Biochemist: The target is an antitoxin FitA-like ribbon-helix-helix domain-containing protein from Eubacteriales.

Its sequence: MANILIRNVDETVALRLHELASKKGMSREAYIRDLFNSVSVSGELKELDFKYANLVQLLTDQAKMLSDIIDRNTYVLEMIQERIHDNGQS

The starting minibinder: MREERQEEILEDAKELKEESKDDGEYFKEKVEFLRERIERLRRRAPEGDEDAEEKLEELEKDLRELMDEMTRRYRSLERKAREILEEDLRAD

Co-folded model of the target and the binder:
């Protein structure tokens, strides 16, 4: 048996944990112990999932930037073509 | 004659628009392929993937290389577009 001391928990968070534990008929400490047990088994999987999700977000952001840059360049080039075409027909 | 210079600008703009479209399609395909690869590995991770750390490192390397390639290409396309615009303005 080991003791863990966690200080400076946000009051709102502490209240929410108490409410969640009460819904399950548990003390807040017992509820937190159950969370620790669950996380200790799945912690590596959650960390890996977080890293994969970050990579997907980076790709999504890059694809958006790509689309925007191409649209801007195309707009400028089309304006140049239209201007020259109008002058050449005068 | 002004017509010869305008024709050159029009051809350069046409070629750059095609180059931009081709690059956009190429990178969209590479991004989607890498995204699908990431999502597939994400779904398989709970099943116990003993090579997960190595696969993640390869993904991060591939992502970085793709992002660097995209950045270089877009800077080149923007520079070429600026050069055409500047040439058009001087002809004015």
């Amino acid at each position: 048996m080991a003791n863990i001391l966690i200080r400076n928990v946000d009051e709102t968070v502490a209240l929410r944990l108490h409410e969640l534990a009460s819904k399950k008929g548990m003390s807040r400490e017992a509820y937190i112990r159950d969370l620790f047990n669950s996380v200790s088994v799945s912690g590596e999987l959650k960390e890996l999932d977080f890293k994969y999700a970050n990579l997907v977000q980076l790709l999504t952001d890059q694809a958006k930037m790509l689309s925007d840059i191409i649209d801007r360049n195309t707009y400028v080039l089309e304006m140049i073509q239209e201007r020259i075409h109008d002058n050449g027909q005068s | 004659m002004r017509e010869e210079r305008q024709e050159e600008i029009l051809e350069d703009a046409k070629e750059l628009k095609e180059e931009s479209k081709d690059d956009g399609e190429y990178f969209k395909e590479k991004v989607e392929f890498l995204r699908e690869r990431i999502e597939r590995l994400r779904r398989r991770a709970p099943e116990g993937d003993e090579d997960a750390e190595e696969k993640l490192e390869e993904l991060e390397k591939d992502l970085r290389e793709l992002m660097d390639e995209m950045t270089r290409r877009y800077r080149s396309l923007e520079r070429k577009a600026r050069e055409i615009l500047e040439e058009d303005l001087r002809a004015d």

Structural biologist: All structures and outcomes here are predictions, not measurements, and real binding may differ.

Biochemist: Binder K17 touches target L77, salt-bridges to E78 and hydrogen-bonds to Q81. Would K17->H make a stronger or weaker candidate?

Structural biologist: Weaker, by prediction. Histidine touches target T74 and L77, and neighbouring contacts shift. Shorter and mostly uncharged, it probably cannot replace lysine's polar interactions. K17 stays.

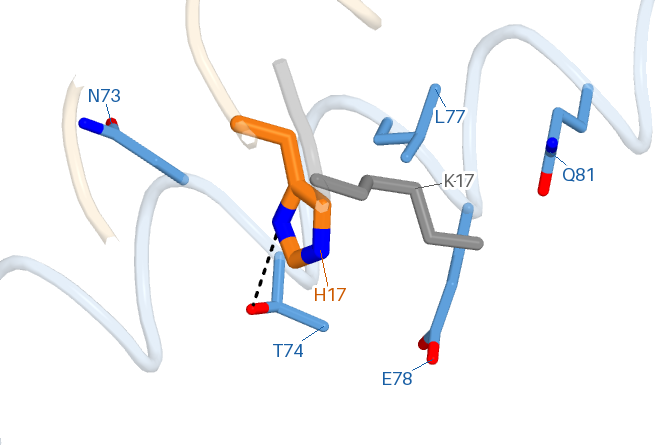
K17->H, with the old side chain gray, the new one orange, and target N73, T74, L77, E78 and Q81 blue. Throughout, dashed lines are the polar contacts of just the one model drawn; the text goes by what most predictions agree on, which may be fewer bonds.

Biochemist: Binder L41 meets target Y52, M70 meets target Q62 and L66, and L85 meets target I80. Assume L41->V/M70->N/L85->D is introduced. Is binding predicted to drop?

Structural biologist: Yes, it's predicted to drop, and no reliable complex emerges. Shrinking hydrophobic side chains or making them polar probably costs packing, though no single substitution can be blamed.

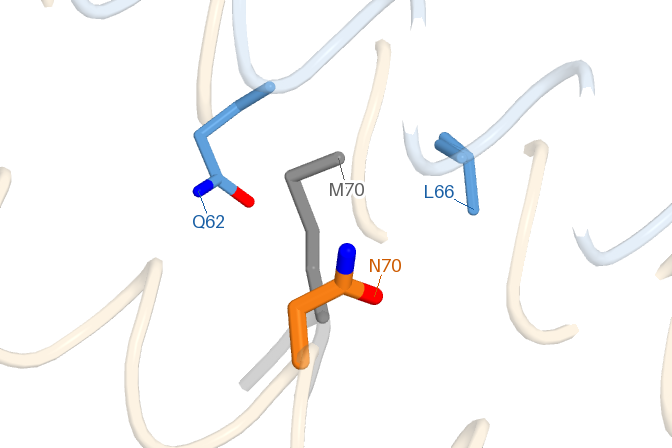
M70->N beside target Q62 and L66.

Biochemist: Binder Y74 lies against target L66, I69 and I70. Is Y74->G predicted to improve on the starting design?

Structural biologist: Yes, a predicted improvement, making this the current lead. Glycine only grazes target L66 and I69, while binder L77 gains a backbone hydrogen bond to target N73. Removing the bulky ring may let the helices settle together.

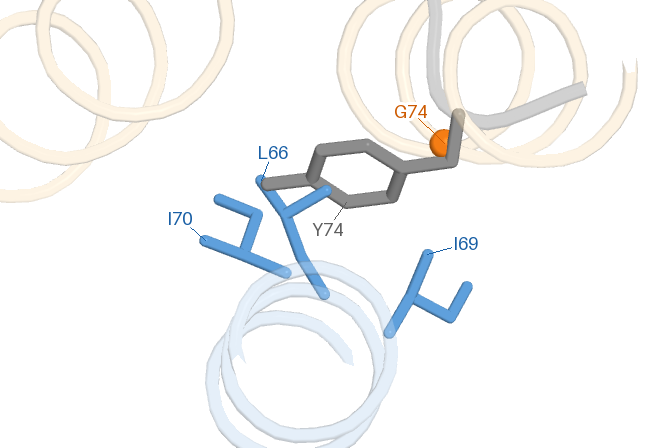
Y74->G beside target L66, I69 and I70.

Biochemist: Binder R35 hydrogen-bonds to target T60, and R42 salt-bridges to target D49 while touching Y52 and A53. Binder L77 contacts target I70 and N73. Is R35->K/R42->E/L77->E expected to increase affinity?

Structural biologist: No, a large decrease is expected, with no dependable binding arrangement. Glutamate at 42 might repel target D49, while the other glutamate would put charge against hydrophobic target I70.

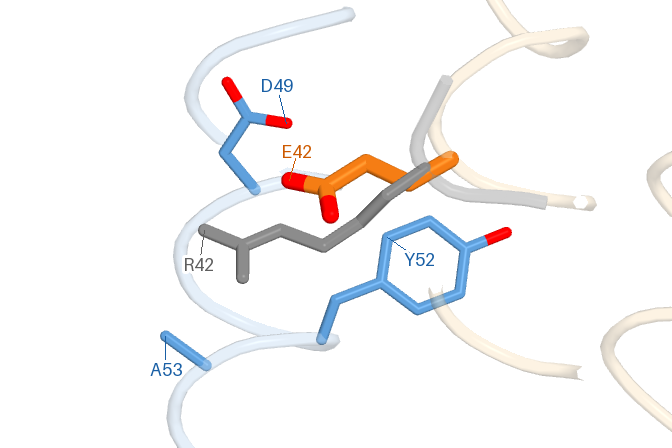
R42->E beside target D49, Y52 and A53.

Biochemist: Binder L56 rests against target K51 and Y52. Does L56->V weaken the interaction?

Structural biologist: No, the modelled interaction is essentially unaffected. Valine keeps target Y52, and binder A52 picks up target L48, perhaps offsetting the lost K51 contact. The current lead stands.

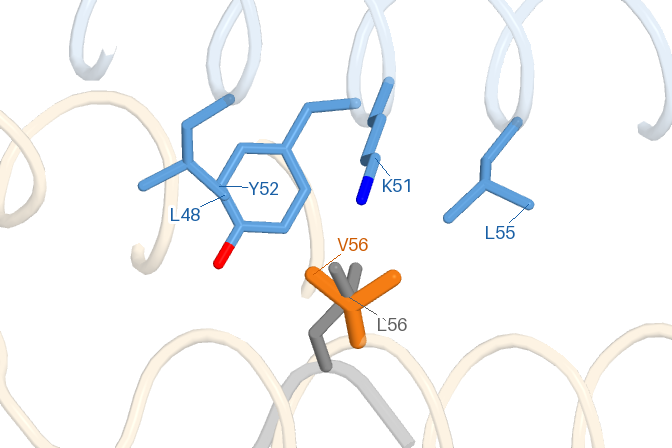
L56->V beside target L48, K51, Y52 and L55.

Biochemist: Binder E39 grazes target V56. Binder D88 and D92 salt-bridge to target R83, with D88 also touching target I80. Is E39->H/D88->R/D92->E harmful or helpful?

Structural biologist: Neither, the prediction suggests, so it isn't kept. R88 meets target I80 and I84, while H39 and E92 find no lasting partner. The bridges to target R83 vanish, as does binder K17's to target E78; the new packing may compensate.

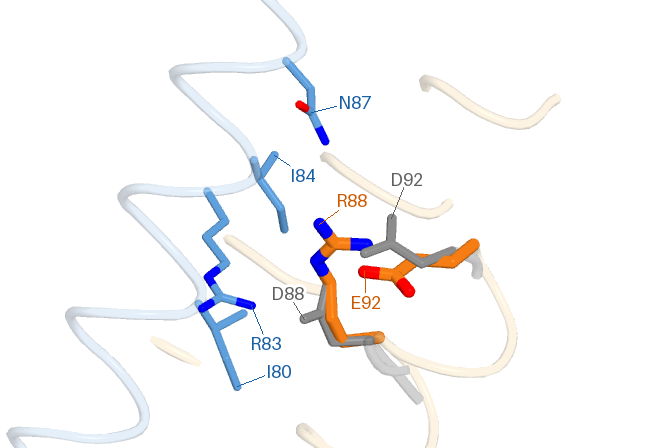
D88->R/D92->E beside target I80, R83, I84 and N87.

Biochemist: Binder I38 nestles among target Y52, L55 and V56; L41 also meets Y52, and M70 meets target Q62 and L66. Would I38->E/L41->A/M70->V be a stronger or weaker candidate?

Structural biologist: Much weaker, as modelled, and the binder cannot be placed reliably. Burying a charge while trimming two nonpolar side chains plausibly undermines the hydrophobic interface.

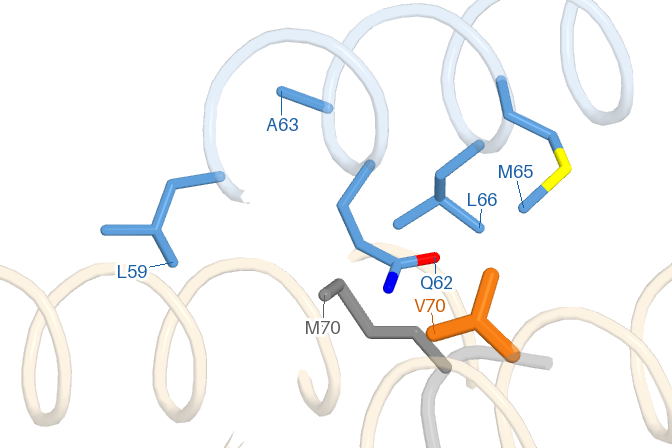
M70->V beside target L59, Q62, A63, M65 and L66.

Biochemist: Assume M70->L/L77->I is introduced, replacing the methionine against target Q62 and L66 and the leucine against target I70 and N73. Is binding predicted to drop?

Structural biologist: Yes, it's predicted to drop sharply, leaving no convincing complex. Both substitutions preserve hydrophobicity, so shape probably matters: leucine branches where methionine doesn't, and isoleucine branches next to the backbone. Either could be responsible.

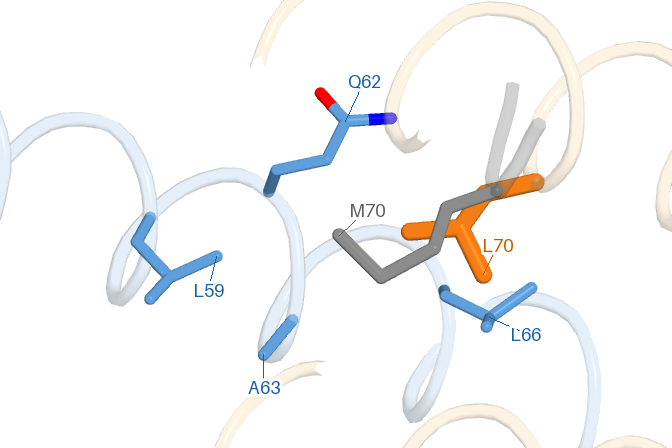
M70->L beside target L59, Q62, A63 and L66.

Biochemist: Binder E39 only brushes target V56. Is E39->K predicted to improve on the current lead?

Structural biologist: No, they come out roughly equal, so E39 stays. Lysine makes no persistent target contact, and binder L34 and A45 lose theirs. Position 39 seems peripheral enough to tolerate charge reversal.

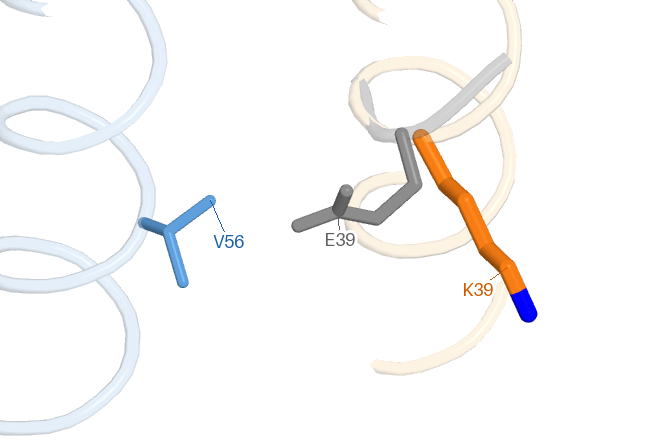
E39->K beside target V56.

Biochemist: Binder L56 contacts target K51 and Y52, E60 contacts target L55, and binder L77 contacts target I70 and N73. Is L56->Q/E60->I/L77->F expected to increase affinity?

Structural biologist: No, a decrease is expected. F77 reaches target I69, I70, N73 and L77, but Q56 only skims its partners, I60 has no stable contact, and binder L59 loses target L55. Those losses may outweigh the ring's added packing.

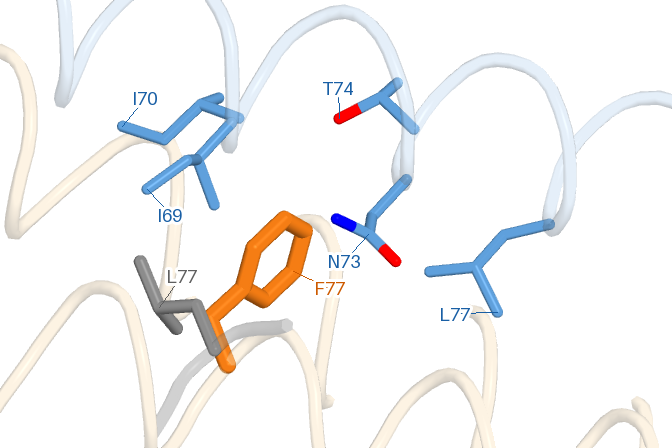
L77->F beside target I69, I70, N73, T74 and L77.

Biochemist: Target Y52 touches binder I38, R42 and L56, which also reach target L55 and V56, D49 and A53, and K51, respectively. Does I38->V/R42->P/L56->I weaken the interaction?

Structural biologist: Yes, it greatly weakens the predicted interaction, and the binder's placement becomes uncertain. Proline is my main suspect, since it cannot form the salt bridge and tends to disrupt helices, but its effect isn't isolated.

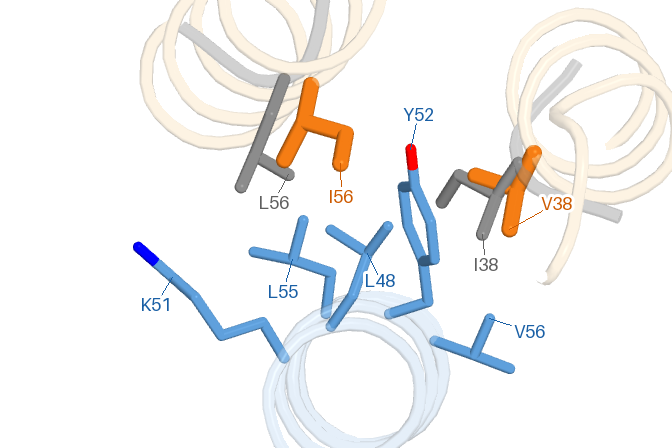
I38->V/L56->I, with the variant overlaid on the earlier design's pose, beside target L48, K51, Y52, L55 and V56.

Biochemist: Binder A81 sits against target N73. Is A81->E harmful or helpful?

Structural biologist: Neither, as computed, so A81 stays. Glutamate hydrogen-bonds to target N73 and touches V76. Binder L16 and S20 also engage N73, but binder L77 loses its backbone bond there, suggesting an even trade.

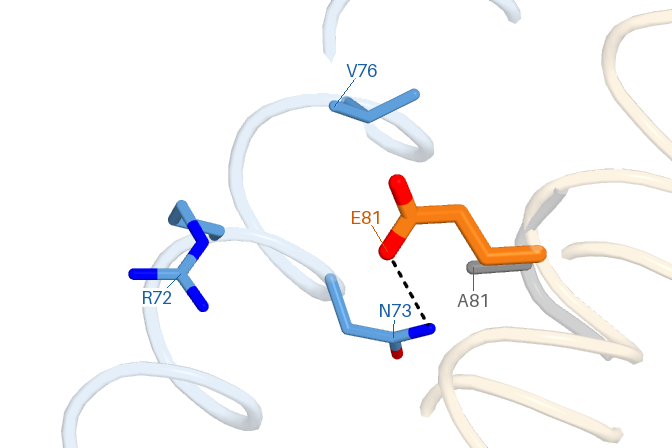
A81->E beside target R72, N73 and V76.

Biochemist: Binder L56 leans on target K51 and Y52, and M67 on target L58 and Q62. Would L56->A/M67->K be a stronger or weaker candidate?

Structural biologist: Weaker, the prediction suggests. A56 keeps only target Y52, and K67 only target Q62. Valine at 56 loses K51 without apparent cost, so the further shortening, or the charge near target L58, seems a likelier cause.

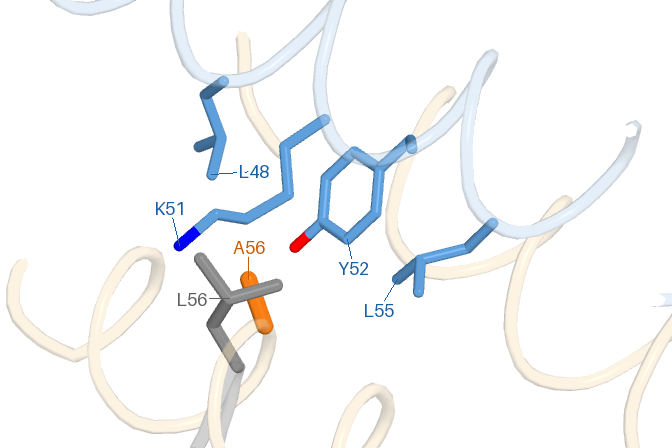
L56->A beside target L48, K51, Y52 and L55.

Biochemist: Binder L77 contacts target I70 and N73, binder I84 contacts target L77, and D88 contacts target I80 and R83. With L77->Q/I84->L/D88->A, is binding predicted to drop?

Structural biologist: Yes, a drop is predicted. Q77 merely brushes target N73, L84 shifts to target I80, and A88 keeps I80 without the salt bridge. Binder A13 also loses target L77 and Q81. Poorer hydrophobic coverage may explain it.

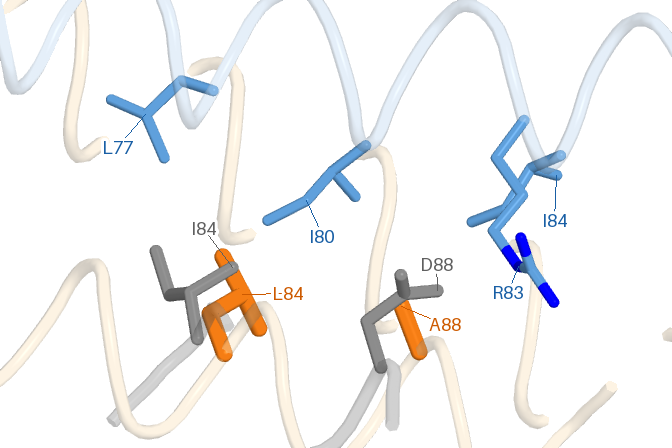
I84->L/D88->A beside target L77, I80, R83 and I84.

Biochemist: Binder L10 touches target Q81 and I84, while D88 touches target I80 and salt-bridges to R83. Is L10->Q/D88->Y predicted to be an improvement?

Structural biologist: Yes, a predicted improvement, and this variant becomes the current lead. Q10 keeps the same partners, and Y88 spreads across target I80, R83 and I84, although binder L34 and L59 lose contacts. The ring may suit that patch better than aspartate, but either substitution could contribute.

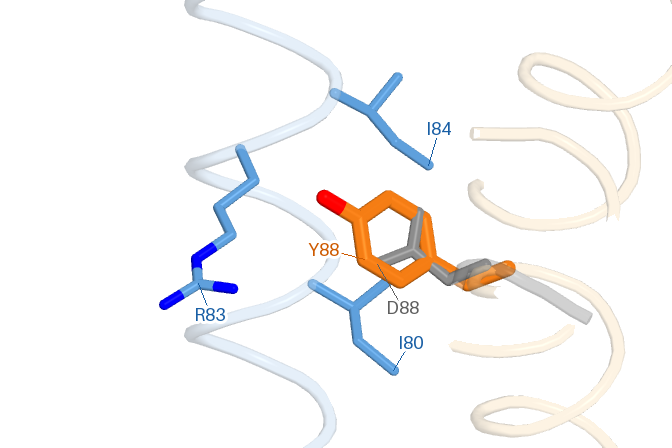
D88->Y beside target I80, R83 and I84.

Biochemist: Binder K14 grazes target Q81, R35 now skims target V56, L59 and T60, and L63 rests on target L55 and L59. Is K14->S/R35->I/L63->A expected to increase affinity?

Structural biologist: Yes, an increase is expected, and all three are kept. S14 hydrogen-bonds to target Q81, I35 fits against target V56 and L59, and binder A63 retains target L59. Binder L34, I38 and L59 gain packing, while V31 loses target L59 and E60 loses a bridge to target K51. Isoleucine plausibly suits this nonpolar patch, though the credit can't be apportioned.

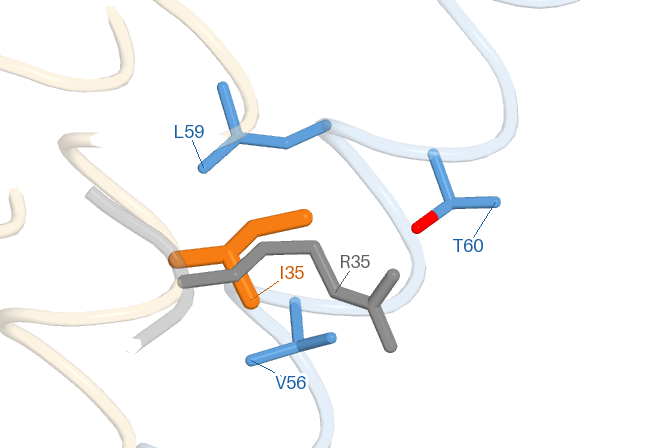
R35->I beside target V56, L59 and T60.

Biochemist: Which design is best overall?

Structural biologist: That last variant, carrying L10->Q/K14->S/R35->I/L63->A/Y74->G/D88->Y. It is predicted to be far better than the start, with a confidently modelled interface.

Its sequence: MREERQEEIQEDASELKEESKDDGEYFKEKVEFLIERIERLRRRAPEGDEDAEEKLEELEKDARELMDEMTRRGRSLERKAREILEEYLRAD

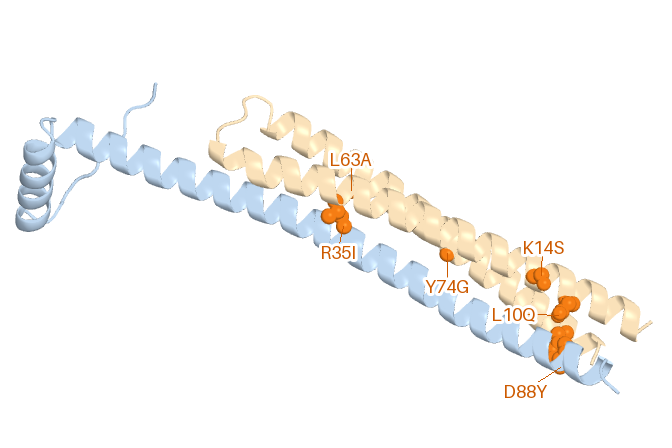
The final complex, with the target pale blue, the binder pale orange and side chains that differ from the start as orange spheres.

Biochemist: What does this target want from a binder?

Structural biologist: The predictions favor two helices presenting a long, well-fitted, mostly hydrophobic face. Binder I35, I38, L41 and leucine or valine at 56 cover the target from Y52 to L59. Binder M67, M70 and L77 continue to target I70, and binder I84 and Y88 cover the stretch from target L77 to I84. Alongside, binder R42 pairs with target D49, and binder S14 and K17 hydrogen-bond to target Q81.

Bigger isn't always favored: glycine beats tyrosine at binder position 74, and alanine is accommodated at 63. Binder positions 39 and 81 tolerate the substitutions tried. The predictions argue against histidine at 17 and, though only from combined substitutions, against polar residues in the main hydrophobic positions, glutamate or proline at 42, and reshaping the side chains at 70 and 77.